# Reshaping a minibinder against an Abiotrophia acetyltransferase

A phenylalanine sat on one of our target's helices, offering a flat, oily ring with a glutamate close by. That target was a GNAT family acetyltransferase from Abiotrophia, and facing it was a minibinder of 72 residues. Every structure and every binding verdict here came from prediction, and none from measurement.

The target sequence: MTQNIELVSFNENKLRAVWELGFRDSEPEWARWDAPYFQEYQAYESFEDFASSGVAAFLLSERVRCIQVEGQAVGMVSRTWEDRQTRWMEVGIVIYDANRWNTGVGRKALEKWTTNTFARFPELEHLGLTTWSGNARMMSCAKRLGWQQEACIRRVRYWQGTYYDSVKYGVLREEWGK

The starting binder: PNRFAYLLQIVRSELDLSADEREELKEEYGRIIREDEDGNAAEEFIPVLDRVAGDKDPEALERVKRRVRRAR

Co-folded model of the target and the binder:
């Protein structure tokens, strides 16, 4: 399974593609898995509304790259300081195109992003990722990348009648690339 | 990682903003997020709230600021 997967900066064309894929519908498939308990998803009826939104501003920032498969924008990876002073950073990923789930795209994108992020911040010793027990796909992806489950905070993610857990994974610089 | 989107919803839900005020906050928030290199976006947004919404209910504004600081 050899796909040309690249992490590139967002631009207007890639924003338009992502708006079409993931921010036009009232209930897109991907939003059910990306921290749905915060209830933050918003649809945008026009690209102009999306392009001027806080979401688009985040996608255009230095902390985000577009996941591109065979030249097509399908998702994003991100990195965010949990605490800059103590050098604690987390990454995130969303694949907006459900047809790309379970094809290895997410895992390969995170692999590239992890390598890129350790190279970008030579002072980092750890990269983390937070997901939830309702997202088995993300948990499996982290495990297959060789990341360690570092925390399970039980029953702190109430959603639609069920108490889910917050789950954290991490990898050390010295572990990465072995 | 998506926490910045909460900031706009929190502001909208807690403060009685005019259309112009909502637009100004949205524009400033977007700029701060795009230019944020060190994870300081929440701290940089506080002065914007004071300037744009300083004449709103003082207790509501302080609640919003607390939420913004916690979201980083």
């Amino acid at each position: 399974m050899t796909q040309n997967i690249e992490l590139v900066s967002f631009n207007e064309n890639k924003l338009r593609a992502v708006w079409e894929l993931g921010f036009r519908d009232s209930e897109p498939e991907w939003a059910r898995w990306d921290a749905p308990y915060f209830q933050e998803y918003q649809a945008y009826e026009s690209f102009e509304d999306f392009a001027s939104s806080g979401v688009a501003a985040f996608l255009l920032s230095e902390r985000v790259r577009c996941i591109q498969v065979e030249g097509q924008a399908v998702g994003m990876v991100s990195r965010t300081w949990e605490d800059r002073q103590t050098r604690w950073m987390e990454v995130g990923i969303v694949i907006y195109d459900a047809n790309r789930w379970n094809t290895g795209v997410g895992r390969k994108a995170l692999e590239k992003w992890t390598t890129n992020t350790f190279a970008r911040f030579p002072e980092l010793e750890h990269l983390g990722l937070t997901t939830w027990s309702g997202n088995a796909r993300m948990m499996s992806c982290a495990k297959r990348l060789g990341w360690q489950q570092e925390a399970c905070i039980r029953r702190v993610r109430y959603w639609q009648g069920t108490y889910y857990d917050s789950v954290k994974y991490g990898v050390l610089r010295e572990e990465w690339g072995k | 990682p998506n926490r910045f989107a909460y900031l706009l919803q929190i502001v909208r839900s807690e403060l009685d903003l005019s259309a112009d005020e909502r637009e100004e906050l949205k524009e400033e928030y977007g700029r701060i997020i795009r230019e944020d290199e060190d994870g300081n976006a929440a701290e940089e947004f506080i002065p914007v709230l004071d300037r744009v919404a300083g004449d709103k209910d003082p207790e509501a504004l302080e609640r919003v600021k607390r939420r913004v600081r916690r979201a980083r």

At the outset, the binder's first helix laid Arg3 and Tyr6 against that phenylalanine, the target's Phe38, while Gln9 hydrogen-bonded to the backbone of target Glu40. From the second helix, Ile33 leaned on the target's Ala57 and Phe58, and Arg34 on its Leu60. In the following loop, Asp36 and Asp38 formed salt bridges with target Arg63 and Arg84, respectively.

A script chose the changes, all in the binder. Each mutant was built on and compared with the best design so far, which I will call the working design.

## Y6E

We began at Tyr6, which rested against the target's Phe38 and Glu40. The model's output for Y6E was impaired binding. No reliable pose emerged, so we could only infer the reason: an aromatic partner for Phe38 had gone, and a negative charge had arrived beside Glu40.

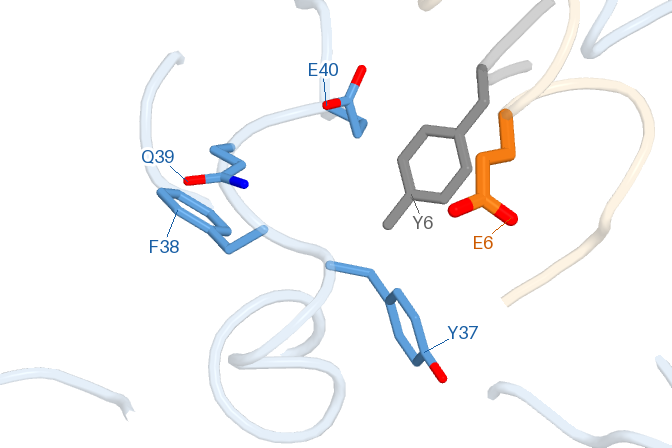
Y6E near target Phe38 and Glu40, with the old side chain in gray, the new one in orange and target residues in blue. Only one of the repeated predictions is pictured each time, with dashes for its possible hydrogen bonds; the text follows the consensus of the predictions, so the two can differ.

## N2D

Asn2, just ahead of the first helix, only grazed the target's Phe58. N2D probably left the binder holding less tightly, by the prediction. The mutant could not be placed with confidence. Aspartate is nearly the same shape as asparagine, so its charge may have been unwelcome near the target's Asp34 and Glu40.

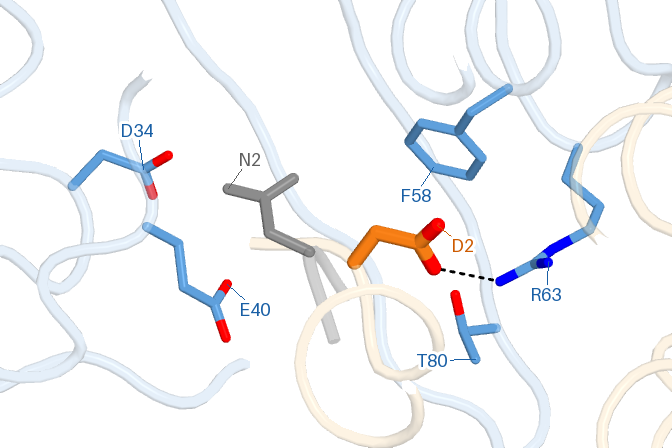
N2D with target Asp34, Glu40, Phe58 and Arg63.

## R34P

Arg34, late in the second helix, lay against the target's Leu60. When we examined predicted binding for R34P, the result was a loss relative to the working design. Its pose was uncertain. Proline lacks both arginine's reach and the backbone hydrogen a helix relies on, and either could have mattered.

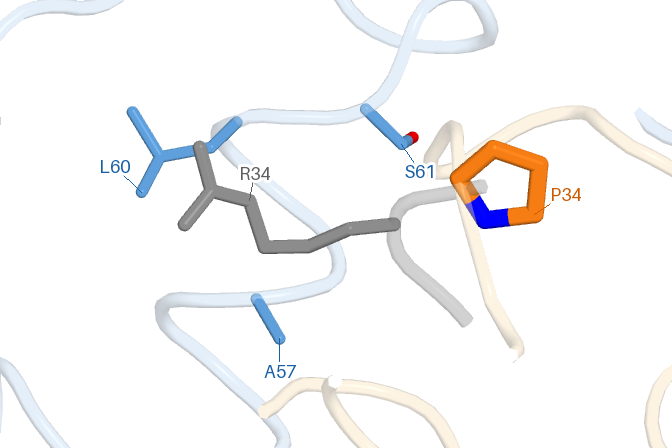
R34P laid onto the earlier design's pose, beside target Ala57, Leu60 and Ser61.

## R34F

Next, the same arginine on target Leu60 became phenylalanine. Here R34F lowered predicted binding. Again there was no trustworthy pose. A ring might seem good company for leucine, but greasy bulk apparently could not replace a long, flexible, charged side chain.

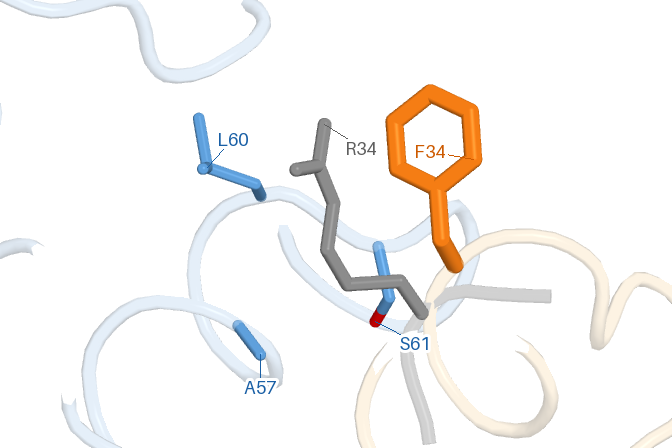
R34F with target Ala57, Leu60 and Ser61.

## I10A

Ile10, in the first helix, had no lasting contact with the target. In terms of predicted binding, I10A was an improvement over the working design. The alanine made no lasting contact either, so direct interactions did not explain the gain. Perhaps a small, helix-friendly residue let the binder settle differently. We carried I10A forward.

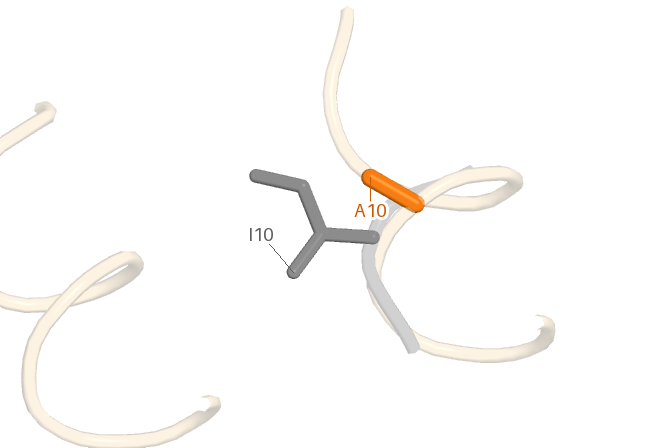
I10A, with no target residue close enough to be drawn.

## P1M

Pro1, at the binder's very tip, now sat against the target's Phe38. The model's output for P1M was severely impaired binding. No dependable pose was found. Proline's compact ring may have steadied this particular arrangement in a way that flexible methionine could not.

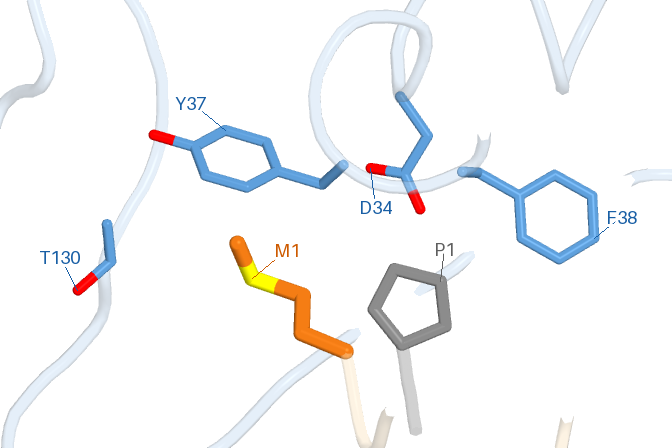
P1M with target Asp34, Tyr37, Phe38 and Thr130.

## R34K

In this working design, Arg34 touched both Ala57 and Leu60 of the target. R34K probably left the binder holding far less tightly, according to the model. The complex lacked a convincing pose. Since lysine keeps the positive charge and much of the length, arginine's broad, flat tip may have mattered, though its contacts did not show how.

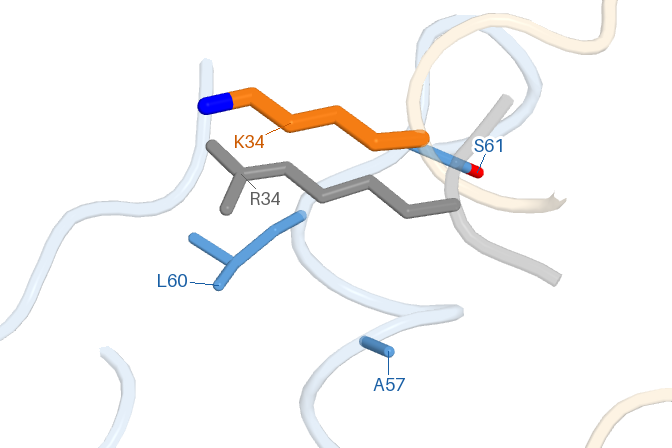
R34K with target Ala57, Leu60 and Ser61.

## D36E

Asp36, in the loop after the second helix, held the target's Arg63 through a salt bridge and a backbone hydrogen bond. For D36E, the computed result was a large loss of binding relative to the working design. The mutant's placement was unresolved. Glutamate carries the same charge one carbon farther out, which suggested that this pairing depended on exact geometry.

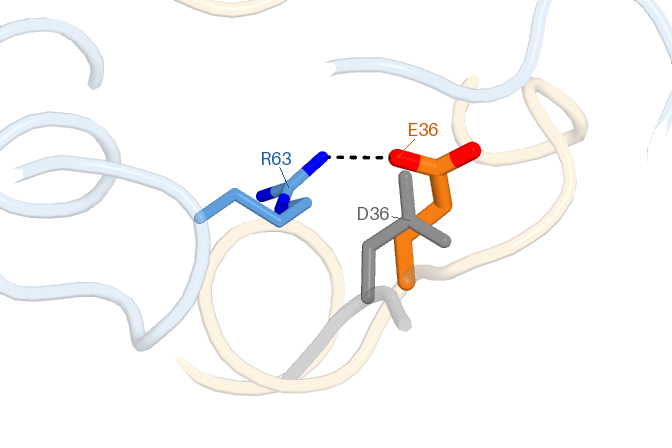
D36E with target Arg63.

## R34G

We returned to Arg34, on the target's Ala57 and Leu60, and removed its side chain altogether. Here R34G sharply lowered predicted binding. No pose could be trusted. Glycine offers leucine nothing to lean on and tends to loosen helices, so both effects plausibly contributed.

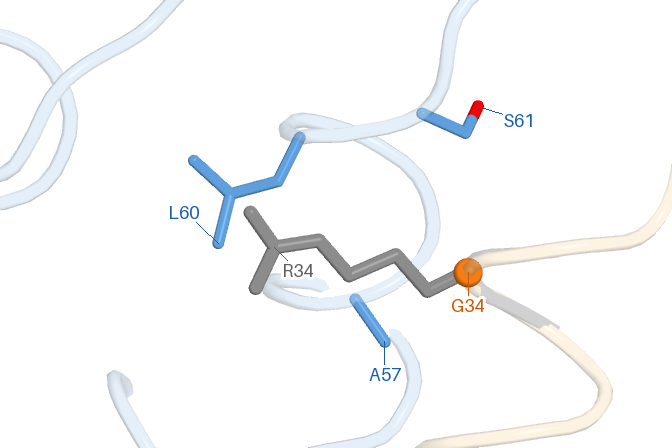
R34G laid onto the earlier design's pose, beside target Ala57, Leu60 and Ser61.

## K26L

Lys26, in the second helix, just brushed the target's Ser52. In terms of predicted binding, K26L was a long step backward. The model settled on no clear pose, and so faint a contact hardly explained the drop. Possibly this spot beside a serine hydroxyl needed a polar group.

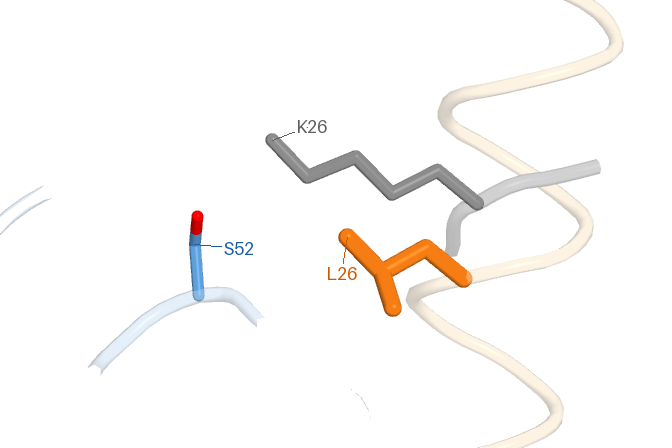
K26L with target Ser52.

## G30V

One helical turn along, Gly30 made only glancing contact with the target's Ala57. The model's output for G30V was greatly improved binding.

The valine itself lightly touched the target's Ser52, Ser53 and Ala57, but more happened over in the binder's first helix. Arg3 gained packing against target Glu40, Ala5 against Val55, and Tyr6 against Tyr41. A likely reading was that valine filled a gap and firmed up the second helix, seating the whole binder better. G30V joined I10A in the working design.

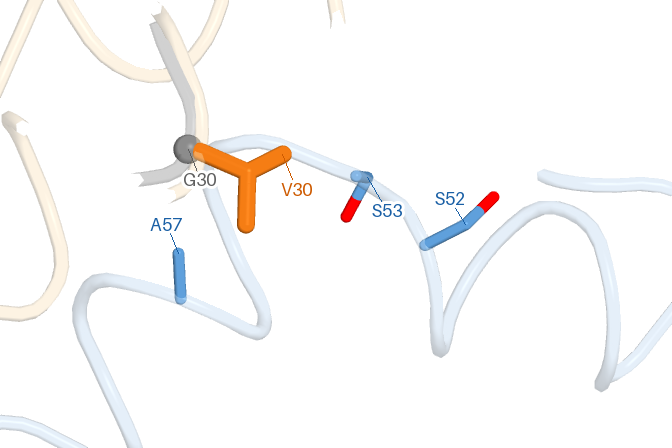
G30V with target Ser52, Ser53 and Ala57.

## D38W

The binder's loop residue Asp38 lay against the target's Arg84 and formed a salt bridge with it. D38W probably left the binder holding less tightly, in the prediction. The tryptophan packed against target Trp81 and Arg84, and the binder's Arg34 picked up target Ala57. That added surface apparently did not repay the lost charge pair.

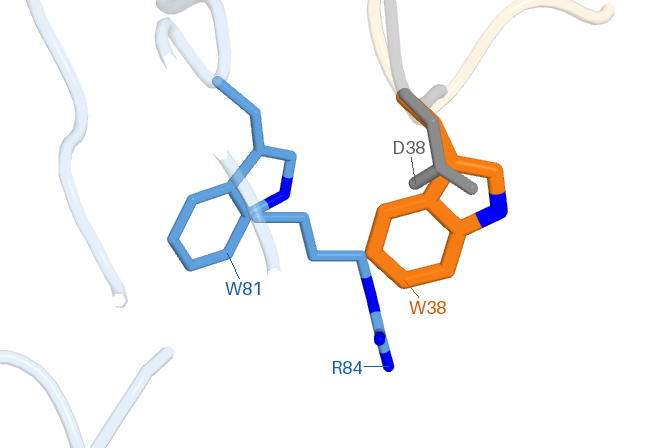
D38W with target Trp81 and Arg84.

## R3Q

Arg3 now lay along the target's Phe38 and Glu40, with a salt bridge to the latter. We examined predicted binding for R3Q and found a large loss. Glutamine scarcely reached Phe38, and the binder's Ala5 and Tyr6 lost their packing on target Val55 and Tyr41, respectively. Arginine's length and charge seemed to anchor this whole stretch of helix.

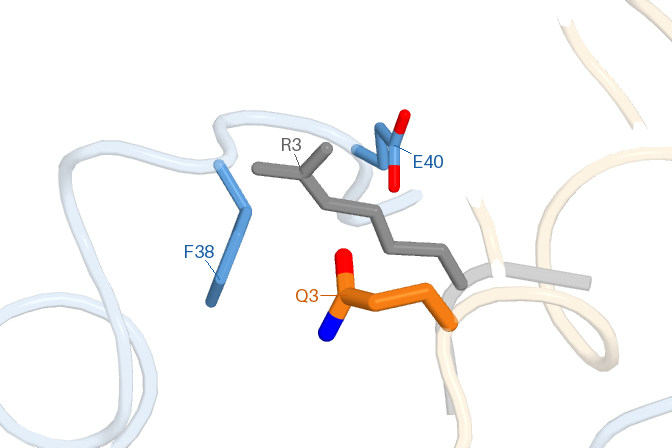
R3Q with target Phe38 and Glu40.

## Y6E in a new setting

By now, Tyr6 nestled among the target's Glu40, Tyr41 and Val55. Here Y6E lowered predicted binding. This time we had a pose to inspect: the glutamate touched only Glu40, putting like charges together, and the binder's Ala5 slipped off Val55. Repulsion and the missing ring offered a likely explanation for both Y6E results.

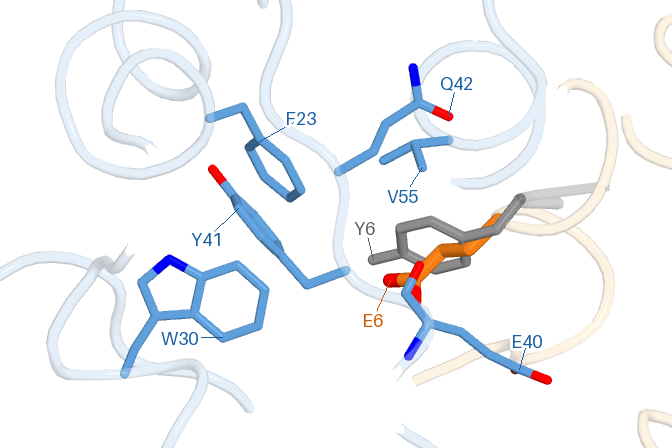
Y6E among target Phe23, Trp30, Glu40, Tyr41 and Val55.

## A42V

Ala42, in the third helix, had no persistent contact with the target. In terms of predicted binding, A42V was an improvement over the working design. Valine also stayed clear of the target, leaving the gain unexplained by contacts, although better packing within the binder was one possibility. We kept A42V.

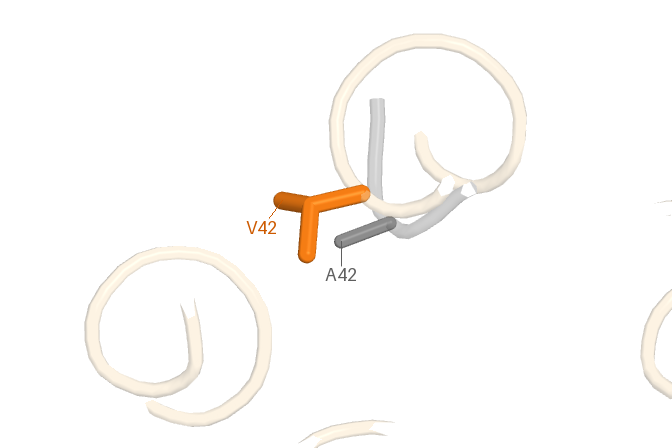
A42V, with no target residue near enough to be drawn.

## P1M in a new setting

Pro1 now rested on the target's Ala35. The model's output for P1M was essentially unaltered binding. Methionine rested on Ala35 too, and the binder's Asp36 added packing against target Arg63. The change that had been so costly earlier was tolerated, perhaps because the interface now depended less on the binder's tip. The working design retained its proline.

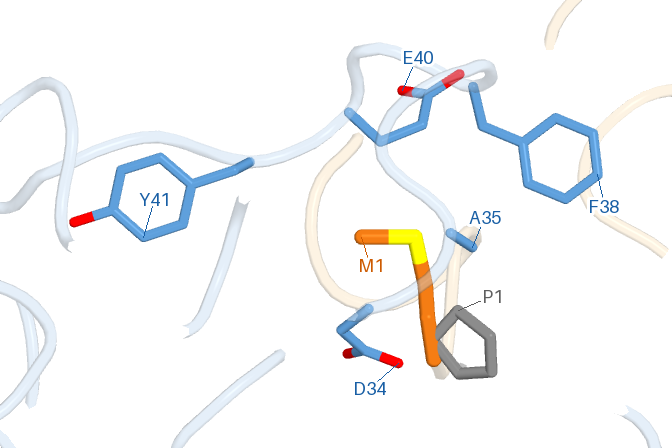
P1M with target Asp34, Ala35, Phe38 and Glu40.

## A41E

Ala41, also in the third helix, made no regular contact with the target. A41E probably left the binder holding far less tightly, as modelled. No credible pose remained, and there was no lost side-chain contact to blame. A larger, charged residue may have disturbed the binder's own fold.

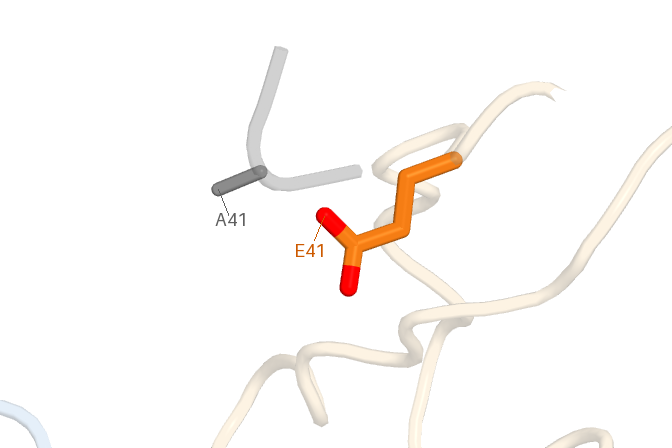
A41E laid onto the earlier design's pose, with no target residue close enough to be drawn.

## R34A

Arg34 was still resting on the target's Leu60. For R34A, the computed result was a loss of binding relative to the working design.

Alanine only skimmed the target's Ala57, Ser61 and Arg63. Elsewhere, Tyr6 gained target Phe38, Leu7 gained Glu40, and Ile33 made a backbone hydrogen bond to Arg63. However, Pro1 left target Ala35, and Arg3 lost its packing on Phe38 and Glu40. Because even helix-friendly alanine fell short, the arginine side chain itself seemed to help set the binder's position.

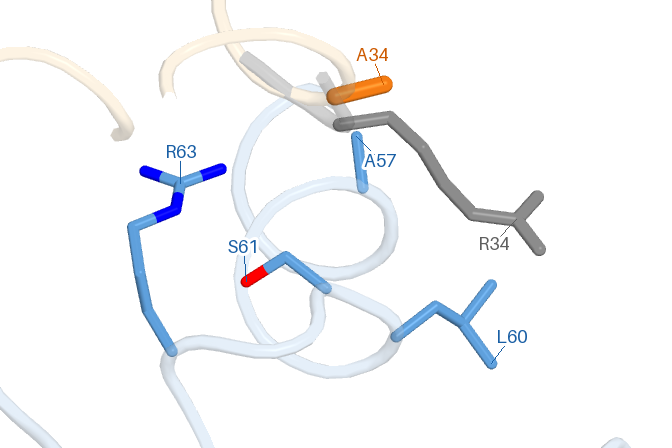
R34A with target Ala57, Leu60, Ser61 and Arg63.

## What the target asked of a binder

The best design combined I10A, G30V and A42V. It was predicted to bind far better than the start, with a confidently modelled interface.

Its sequence: PNRFAYLLQAVRSELDLSADEREELKEEYVRIIREDEDGNAVEEFIPVLDRVAGDKDPEALERVKRRVRRAR

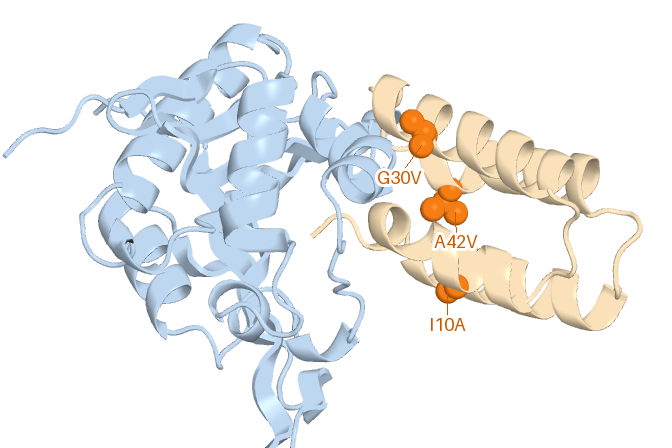
The final complex, with the target in pale blue, the binder in pale orange and the side chains that differ from the start as orange spheres.

On the binder's first helix, the predictions favored a long, positive Arg3 to cover target Phe38 and pair with Glu40, and an aromatic Tyr6 among target Phe23, Glu40, Tyr41 and Val55. Ala5 lay against target Gly54 and Val55, with a backbone hydrogen bond to the latter.

On the second helix, they favored valine over glycine at position 30, against target Ala57, and lysine over leucine at 26, where it ended up hydrogen-bonding to target Ser52. Tyr29 and Ile33 covered target Gly54, with Ile33 also reaching Ala57 and Phe58, though neither was varied. Arg34, on target Leu60, outperformed every replacement tried. In the loop, short, acidic Asp36 suited target Arg63.

The predictions argued against acids at binder positions 2, 6 and 41, a longer acid at 36, glutamine at 3 and tryptophan at 38. They also favored alanine at 10 and valine at 42, a reminder that residues with no steady hold on the target could still shape predicted binding.